Mutating an antibody Fv against a VOC domain-containing protein

The target is a VOC domain-containing protein from Actinomycetes: MPPQMKLSAITLDCPDPPALAAFYQRATGLEPHPKSDAHFAALRDGDGLFLGFQRVDDYRAPRWPEQTVPQQFHLDFDVDDLDEAEAWLLDLGASRPQYQPQQDRWRVLLDPAGHPFCLVATG

The starting binder is an antibody Fv: VH: QVQLVQSGAEVKKPGASVKVSCKASGYTSTNASAHWVRQAPGQGLEWMGRISIKSGYTKYAPRLQDRVTMTRDTSTSTVYMELSSLRSEDTAVYYCARFVLGINKDYWGQGTTVTVSS VL: DVVMTQSPLSLPVTLGQPASISCKSSQSLTYLGRDLFLHWFQQRPGQSPRRLIYKTSNRDSGVPDRFSGSGSGTDFTLKISRVEAEDVGVYYCMQNLNSLRTFGQGTRLEIK

The predicted pose of the binder on its target:
Amino acid sequence: MPPQMKLSAITLDCPDPPALAAFYQRATGLEPHPKSDAHFAALRDGDGLFLGFQRVDDYRAPRWPEQTVPQQFHLDFDVDDLDEAEAWLLDLGASRPQYQPQQDRWRVLLDPAGHPFCLVATG
Amino acid sequence: QVQLVQSGAEVKKPGASVKVSCKASGYTSTNASAHWVRQAPGQGLEWMGRISIKSGYTKYAPRLQDRVTMTRDTSTSTVYMELSSLRSEDTAVYYCARFVLGINKDYWGQGTTVTVSS
Amino acid sequence: DVVMTQSPLSLPVTLGQPASISCKSSQSLTYLGRDLFLHWFQQRPGQSPRRLIYKTSNRDSGVPDRFSGSGSGTDFTLKISRVEAEDVGVYYCMQNLNSLRTFGQGTRLEIK
Repeated sequence: MPPQMKLSAITLDCPDPPALAAFYQRATGLEPHPKSDAHFAALRDGDGLFLGFQRVDDYRAPRWPEQTVPQQFHLDFDVDDLDEAEAWLLDLGASRPQYQPQQDRWRVLLDPAGHPFCLVATG
Repeated sequence: QVQLVQSGAEVKKPGASVKVSCKASGYTSTNASAHWVRQAPGQGLEWMGRISIKSGYTKYAPRLQDRVTMTRDTSTSTVYMELSSLRSEDTAVYYCARFVLGINKDYWGQGTTVTVSS
Repeated sequence: DVVMTQSPLSLPVTLGQPASISCKSSQSLTYLGRDLFLHWFQQRPGQSPRRLIYKTSNRDSGVPDRFSGSGSGTDFTLKISRVEAEDVGVYYCMQNLNSLRTFGQGTRLEIK
């Protein structure tokens, strides 16, 4: 039988953990972790998963959809409406790449550190 | 206990407008969307549109977008649907519904009958 | 325009027996191998609708486990393992691609 284990965090590399955490906090309303500093910040999703942001020196942003600097992982967010959420996130400092594989089904945006993430309409 | 209570039945003439209200009680989440769905007599369900409670952002079914307006009043926890230039085909029961992300449960009003007759 | 087609439109079932309802869409409802845009609703006689199943196979809170959803792409199925008297009503599939929503025509389930 496998030992008990629980996925507790997903961590994104970035040049400025407090700044990237602030973006995601404003975007999602997730609660900040109280022990954040210049090297590491995090947000909590209720009782479960932490979204972490770790400082990396000489940070190189992903170049999506190209593979010259590939994405690390990407996050998916359920949203009520693709157009509403996109407009909201662009105002907060996200950017929209020109290439959209299926813009009627989901949207790809980049966070301020250049990580791609997807918006998917919920039911 | 979450409850959605809609305004009472309406009888209208062709060319008029109707405004149906839907008030939420026992519930304070601002992250919900409010949806309107109608059902003509003996027919299936037709989605009319949605409004975001927090932002007021609306999206309407393309067939209705020229005639429907949705608004909300956050101070009274009430959403409104107004349908203009009424026709006999608009005779239906109009339902409001709310979905709350993270709870995986919907809430529906009791329905409001709107009858359009000459 | 995404068209949702249900079959059968009328489904008489003996109490205690299984029931199966098909829903087909005119476009794929799959996102990267995940079937996110197909949902099922129930409307009992004289009542407002309620959601039963979201994202193809997930039961909403308080929905009995005799209800299950399956399918992928354009073909989806709602199953009731043993029909009870309270299951009488009309069942609708619904898609929400691009945040627009359309329902199937509905399947009327009756006890024969």

The site is largely acidic, with target residues Asp76, Asp78, Asp80, Asp81, Asp83, Glu84 and Asp104 all meeting the antibody. It also includes the positively charged Arg105, a hydrophobic patch around Trp106 and Val120, and the end of the chain at Thr122 and Gly123.

Binder residues are marked HC for heavy chain or LC for light chain, and unmarked residues belong to the target. Numbering runs sequentially along each chain. Every structure and binding effect here is predicted by computation, and none is measured in a laboratory. Each mutant is built from and compared with the incumbent, the best design so far.

What does LC Asn96→Val do in CDR-L3?

Prediction: The mutant ranks higher and becomes the incumbent. The asparagine hydrogen-bonds to the backbone of Thr122, whereas valine, whose side chain cannot, bonds to Arg105 through its own backbone. LC His39 takes over the Thr122 bond, LC Phe37 settles against Ala121 and HC Leu101 against Asp80, although HC Ser33 loses its bond to Asp80. A small nonpolar residue may let its neighbours fit more closely.

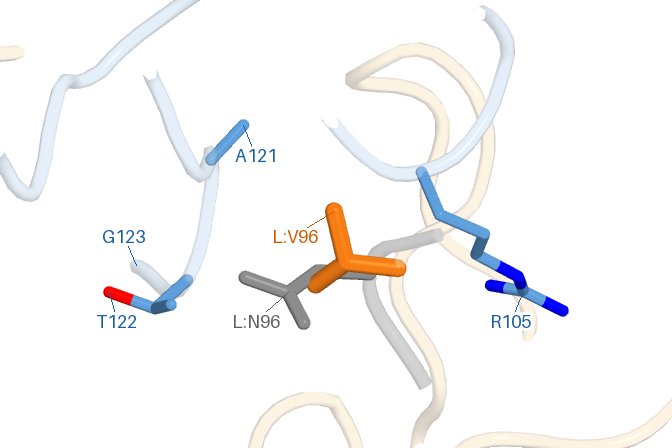
LC Asn96→Val near Arg105 and Thr122, with the old side chain gray, the new one orange and target residues blue. Only one of the repeated predictions is pictured each time, with dashes for its possible hydrogen bonds; a bond that most other predictions lack is treated as absent in the text.

How do HC Phe99→His, LC Tyr31→Phe and LC Leu97→Asp fare together?

Prediction: The modelled interaction gets stronger, and all three mutations are carried forward. HC His99 rests against Gly123, which the phenylalanine only grazes. LC Phe31 gives up the tyrosine's hydrogen bond to Asp76 but still lies against Asp76, Trp106, Cys118 and Val120. LC Asp97 trades contact with Asp104 for a salt bridge to Arg105. Any of the three could account for the gain.

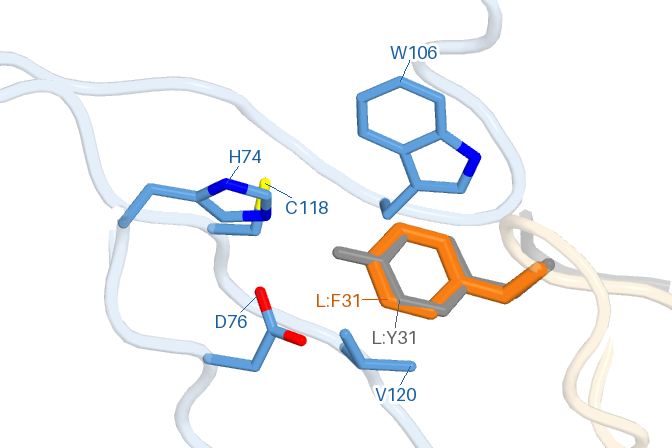
LC Tyr31→Phe beside Asp76, Trp106, Cys118 and Val120.

What happens with LC Phe31→Tyr, LC Val96→Asn and LC Asp97→Leu?

Prediction: This return to the starting light chain ranks lower. LC Tyr31 bonds to Asp76 again but no longer packs against it or Cys118. LC Asn96 exchanges contacts with Arg105 and Ala121 for bonds to the Thr122 and Gly123 backbone, and LC Leu97 cannot form the Arg105 salt bridge. The added hydrogen bonds apparently do not repay these losses.

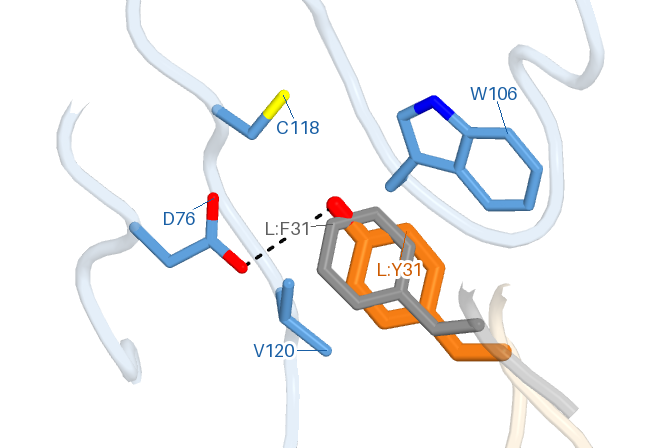
LC Phe31→Tyr with Asp76, Trp106, Cys118 and Val120.

And LC Phe31→Tyr with LC Val96→Asn, leaving LC Asp97 in place?

Prediction: The pair is predicted to be severely damaging. Again the tyrosine covers less of the hydrophobic patch and the asparagine turns to Thr122 and Gly123, while LC Phe37 loses contact with Arg105. Keeping LC Asp97 offers no rescue, and the contacts do not explain why the drop exceeds the previous one.

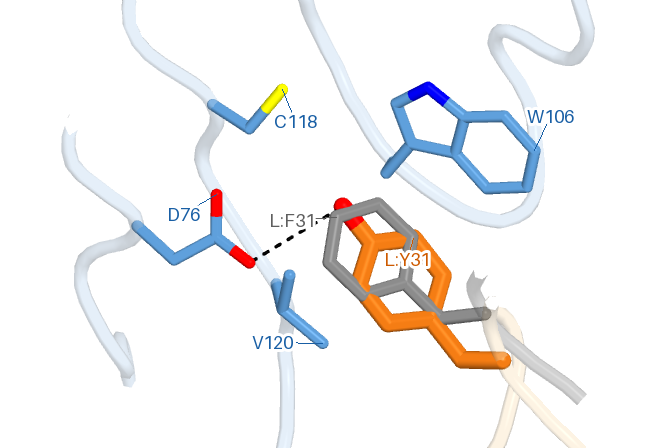
LC Phe31→Tyr in the double mutant, near Asp76, Trp106 and Val120.

What comes of HC Leu101→Phe, LC Arg34→Tyr and LC Asn98→Phe?

Prediction: Predicted affinity decreases. HC Phe101 touches Asp78 and Val79 but misses Asp80, which leucine reaches. LC Tyr34 finds no lasting contact in place of the arginine's salt bridge to Asp76. LC Phe98 keeps the backbone bond with Asp104 and adds contact with Asp83 and Arg107. Losing a charge pair on so acidic a surface is a plausible cause, though it is not tested alone.

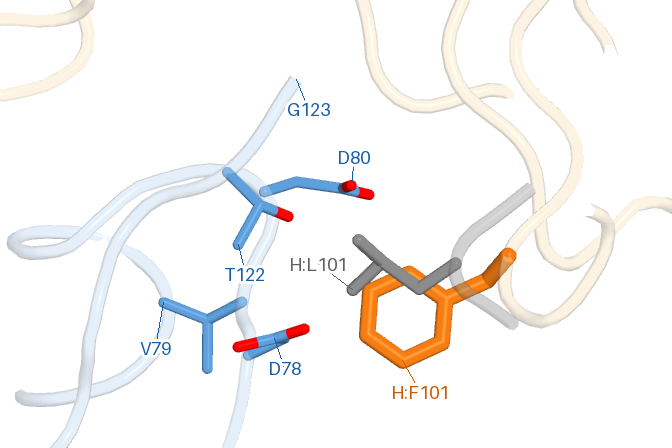
HC Leu101→Phe next to Asp78, Val79 and Asp80.

How about LC Phe31→Val, LC Phe37→Trp and LC Asp97→Glu?

Prediction: The modelled interaction gets weaker. The smaller LC Val31 reaches Trp106 and Val120 but not Asp76 or Cys118. LC Trp37 swaps packing against Ala121 for a bond to its backbone, and LC Glu97 keeps the Arg105 salt bridge without the close packing. LC Gln95 and LC Val96 also lose their bonds to Arg105, suggesting a looser fit across this region.

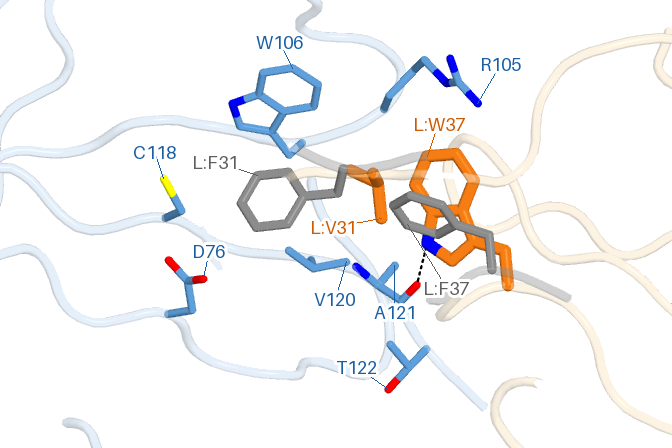
LC Phe37→Trp and LC Phe31→Val around Arg105, Trp106, Val120 and Ala121.

What does HC Ser55→Arg do in CDR-H2?

Prediction: The mutation is predicted to be tolerated, with no clear gain, so the incumbent stays. A hydrogen bond to Glu84 becomes a salt bridge, and the long side chain reaches Trp88. Meanwhile HC Tyr57 loses its bond to Asp81 and picks up contact with Asp83. These changes may simply cancel.

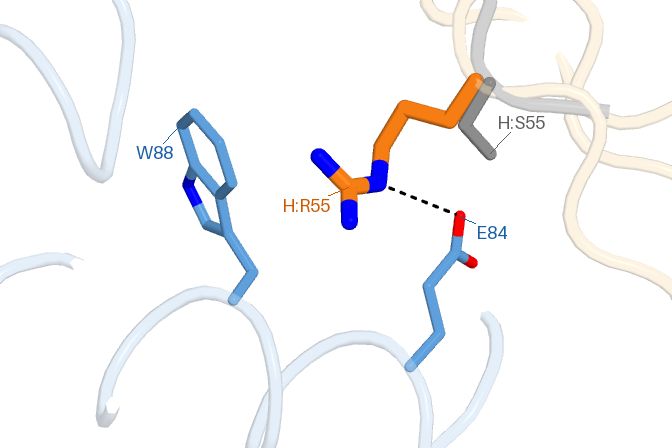
HC Ser55→Arg with Glu84 and Trp88.

What follows from HC Arg50→Glu, LC Phe31→Gln and LC Arg101→Asp?

Prediction: Predicted affinity decreases sharply, and the mutant cannot be placed reliably on the target. In the incumbent, HC Arg50 forms salt bridges with Asp80 and Glu84, LC Arg101 bonds to the backbone of Asp80 and Gly123, and LC Phe31 covers the hydrophobic patch. Two charge reversals facing an acidic surface probably cause repulsion, and polar glutamine may be a poor substitute for the ring.

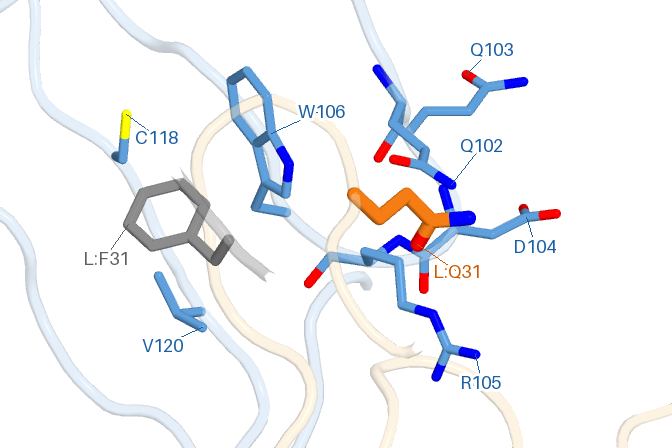
LC Phe31→Gln, laid onto the incumbent's pose, near Trp106, Cys118 and Val120.

What is the effect of HC Ser52→Gly?

Prediction: The mutant ranks about level and is not kept. Without a hydroxyl, glycine loses the bond to Glu84 and hardly reaches it. HC Ser33 and HC His35 gain bonds to Asp80, while HC Tyr57 loses its bond to Asp81. The serine's bond seems dispensable, perhaps because nearby polar groups compensate.

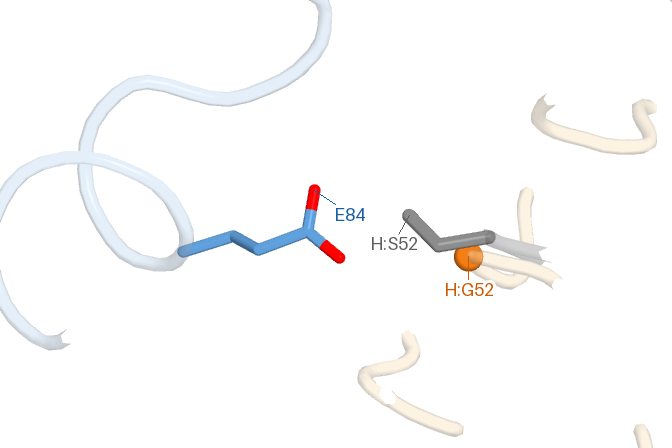
HC Ser52→Gly beside Glu84.

How do LC Leu29→Asp, LC Ser99→Phe and LC Arg101→His turn out?

Prediction: Predicted affinity is essentially unchanged, and the incumbent holds. LC Asp29 forms a salt bridge with Arg105, which leucine only brushes. LC Phe99 leaves the serine's partners, Asp81 and Leu82, for Asp104, and LC His101 drops the bonds to the Asp80 and Gly123 backbone. Arg105 also loses contact with LC Phe37, LC Gln95 and LC Val96, possibly offsetting its new salt bridge.

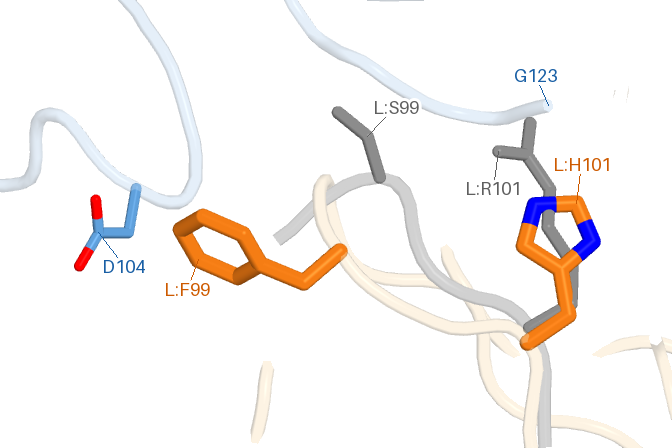
LC Ser99→Phe and LC Arg101→His near Asp104 and Gly123, with the old binder laid onto the new pose.

What does LC Phe37→Asn do in CDR-L1?

Prediction: It is predicted to be damaging. The ring lies against Arg105, Val120 and Ala121, whereas asparagine offers only a hydrogen bond to the Ala121 backbone. LC Phe31 also slips away from Asp76, and LC His39 loses its Thr122 bond. As a single mutation, this is good evidence that broad packing serves this position better than a small polar group.

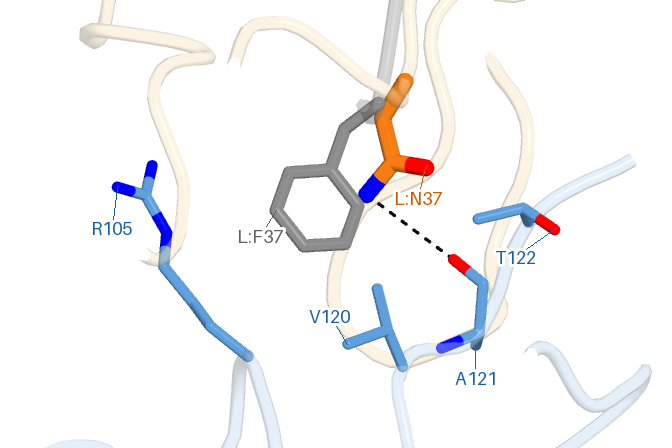
LC Phe37→Asn among Arg105, Val120, Ala121 and Thr122.

What about HC Ser52→Tyr with HC Tyr57→Lys?

Prediction: The pair ranks lower. HC Tyr52 leans on Asp81 and Glu84, much as HC Tyr57 does in the incumbent, but both positions lose their hydrogen bonds. HC Lys57 scarcely reaches Glu84 despite its complementary charge. HC Arg50 also shifts from Asp80 and Glu84 to Asp81, so the relocated ring may disturb the surrounding polar network.

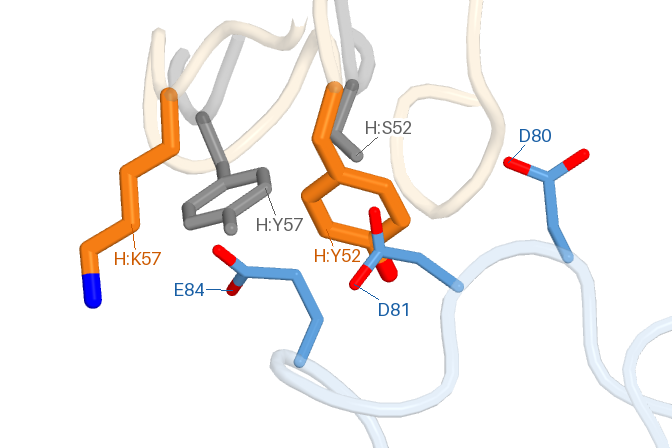
HC Tyr57→Lys and HC Ser52→Tyr near Asp80, Asp81 and Glu84, with the old binder laid onto the new pose.

Where do HC Ser55→Leu, HC Asn104→Ser and LC Asp97→Leu lead?

Prediction: The modelled interaction gets weaker. HC Leu55 touches Glu84 without the serine's hydrogen bond, and LC Leu97 touches Arg105 without the aspartate's salt bridge. HC position 104 has no stable target contact either way. The likeliest cost is that two charged target residues each trade a polar partner for a hydrocarbon.

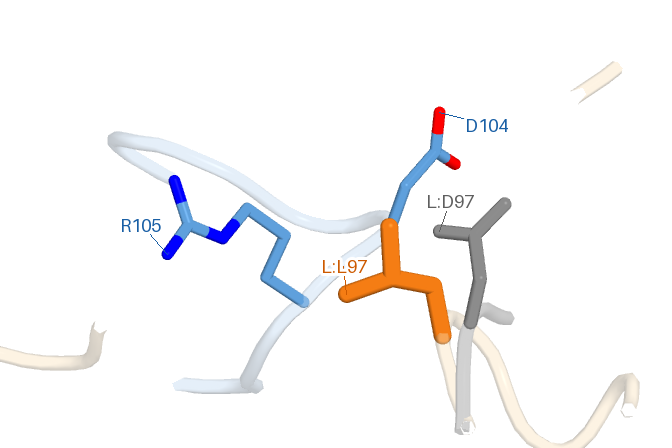
LC Asp97→Leu next to Asp104 and Arg105.

What if LC Val96→Asn is paired with LC Asp97→Leu?

Prediction: The mutant ranks far lower. LC Asn96 again leaves Arg105 and Ala121 for the Thr122 and Gly123 backbone, and LC Leu97 forfeits the Arg105 salt bridge. Though unchanged, LC Phe31 loses Asp76 and Cys118, and LC Phe37 loses Arg105. This suggests that CDR-L3 influences how the CDR-L1 rings sit on the target.

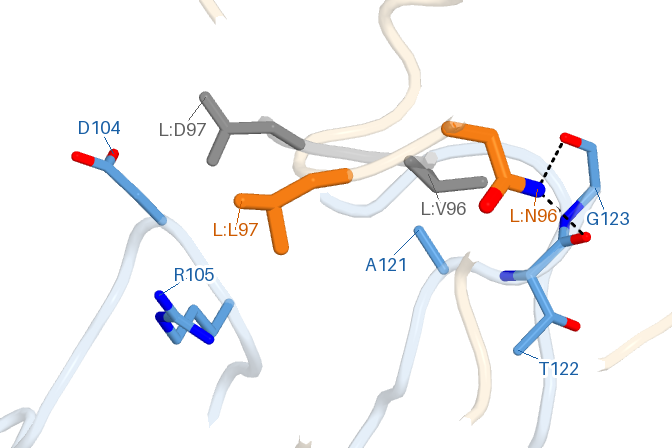
LC Val96→Asn and LC Asp97→Leu with Arg105, Ala121, Thr122 and Gly123.

What happens with LC Ser99→Val and LC Arg101→Ser?

Prediction: The pair is predicted to be advantageous, and this mutant becomes the incumbent. LC Val99 rests against Asp104 instead of engaging Asp81 and Leu82. LC Ser101 gives up the arginine's bonds to Asp80 and Gly123 and makes no persistent contact. HC Arg50 moves its salt bridging from Asp80 and Glu84 to Asp81 and bonds to the Asp80 backbone, while LC Gln27 gains a bond to Arg105. Since the mutated residues themselves touch less, the benefit may come from the interface resettling.

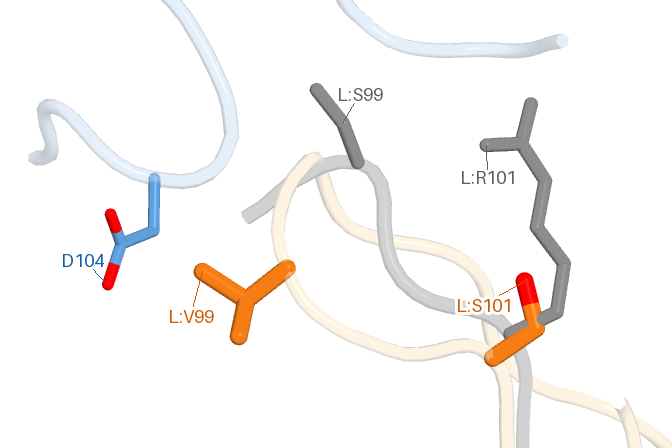
LC Ser99→Val and LC Arg101→Ser with Asp104, the old binder laid onto the new pose.

How do LC Val96→Asn and LC Val99→Ser fare on this background?

Prediction: Predicted affinity decreases steeply, and no trustworthy bound arrangement emerges. In the incumbent, LC Val96 contacts Arg105 and Thr122, and LC Val99 contacts Asp104. Their nonpolar side chains may help seat the loop. Both replacements occur in the starting design, which does dock, so their cost probably depends on the surrounding sequence.

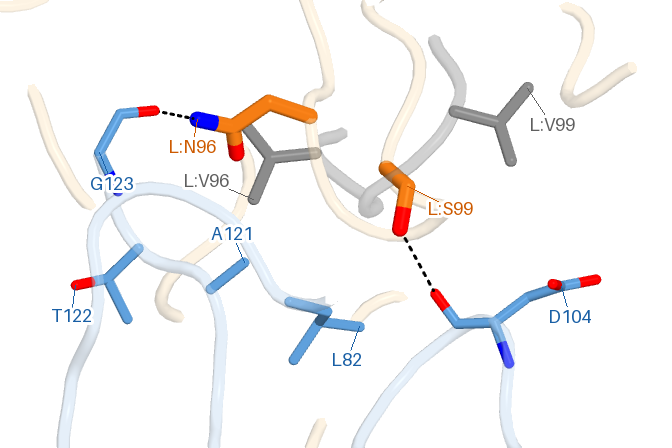
LC Val96→Asn and LC Val99→Ser near Leu82, Asp104 and Thr122.

What do LC Gln27→Tyr, LC Asp97→Glu and LC Asn98→Arg do?

Prediction: They are predicted to be highly damaging, and the complex is too uncertain to show new contacts. In the incumbent, LC Gln27 and LC Asp97 engage Arg105, while LC Asn98 nestles against Asp81, Leu82 and Asp104 and hydrogen-bonds to Leu82, Asp83 and Asp104. Arginine may be too long for that niche despite its charge, though either other mutation could contribute.

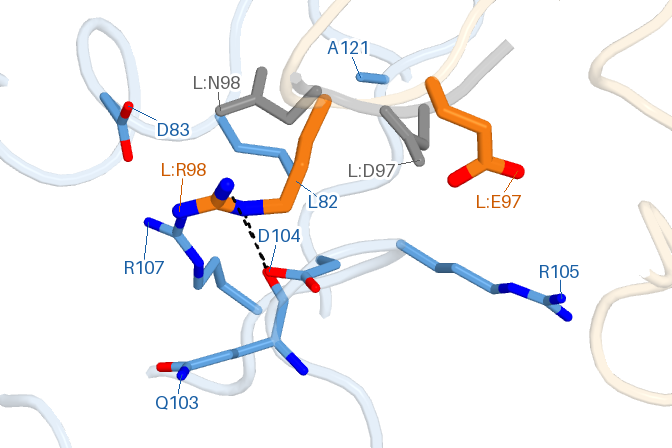
LC Asn98→Arg and LC Asp97→Glu around Leu82, Asp83, Asp104 and Arg105.

The best design overall carries HC Phe99→His, LC Tyr31→Phe, LC Asn96→Val, LC Leu97→Asp, LC Ser99→Val and LC Arg101→Ser. It ranks far higher than the start, and its interface is predicted with moderate confidence.

Its sequence is: VH: QVQLVQSGAEVKKPGASVKVSCKASGYTSTNASAHWVRQAPGQGLEWMGRISIKSGYTKYAPRLQDRVTMTRDTSTSTVYMELSSLRSEDTAVYYCARHVLGINKDYWGQGTTVTVSS VL: DVVMTQSPLSLPVTLGQPASISCKSSQSLTFLGRDLFLHWFQQRPGQSPRRLIYKTSNRDSGVPDRFSGSGSGTDFTLKISRVEAEDVGVYYCMQVDNVLSTFGQGTRLEIK

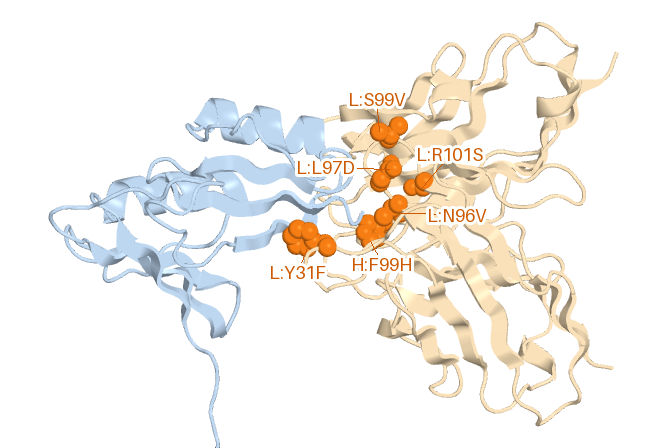
The whole final complex, with the target pale blue, the binder pale orange and side chains that differ from the start as orange spheres.

Against this target, the predictions favor nonpolar packing from the light chain. Valine at LC 96 and phenylalanine at LC 37, next to Arg105 and the end of the target chain, have the clearest support, each from a single mutation. Phenylalanine at LC 31 over the Trp106 patch, aspartate at LC 97 by Arg105, valine at LC 99 by Asp104, serine at LC 101 and histidine at HC 99 by Gly123 are favored only within combinations.

Along the acidic stretch, the predictions favor keeping the positive charges of HC Arg50, HC Lys59, LC Arg34 and LC Lys55, the packing of HC Tyr57 and HC Leu101, and the compact, hydrogen-bonding LC Asn98, although none is tested alone. There is some latitude for glycine at HC 52 or arginine at HC 55. The things to avoid are asparagine at LC 96, smaller or more polar replacements for the two CDR-L1 phenylalanines, and probably negative charges facing Asp80 and Glu84. An extra hydrogen bond or salt bridge does not by itself raise predicted affinity, especially when it displaces good packing.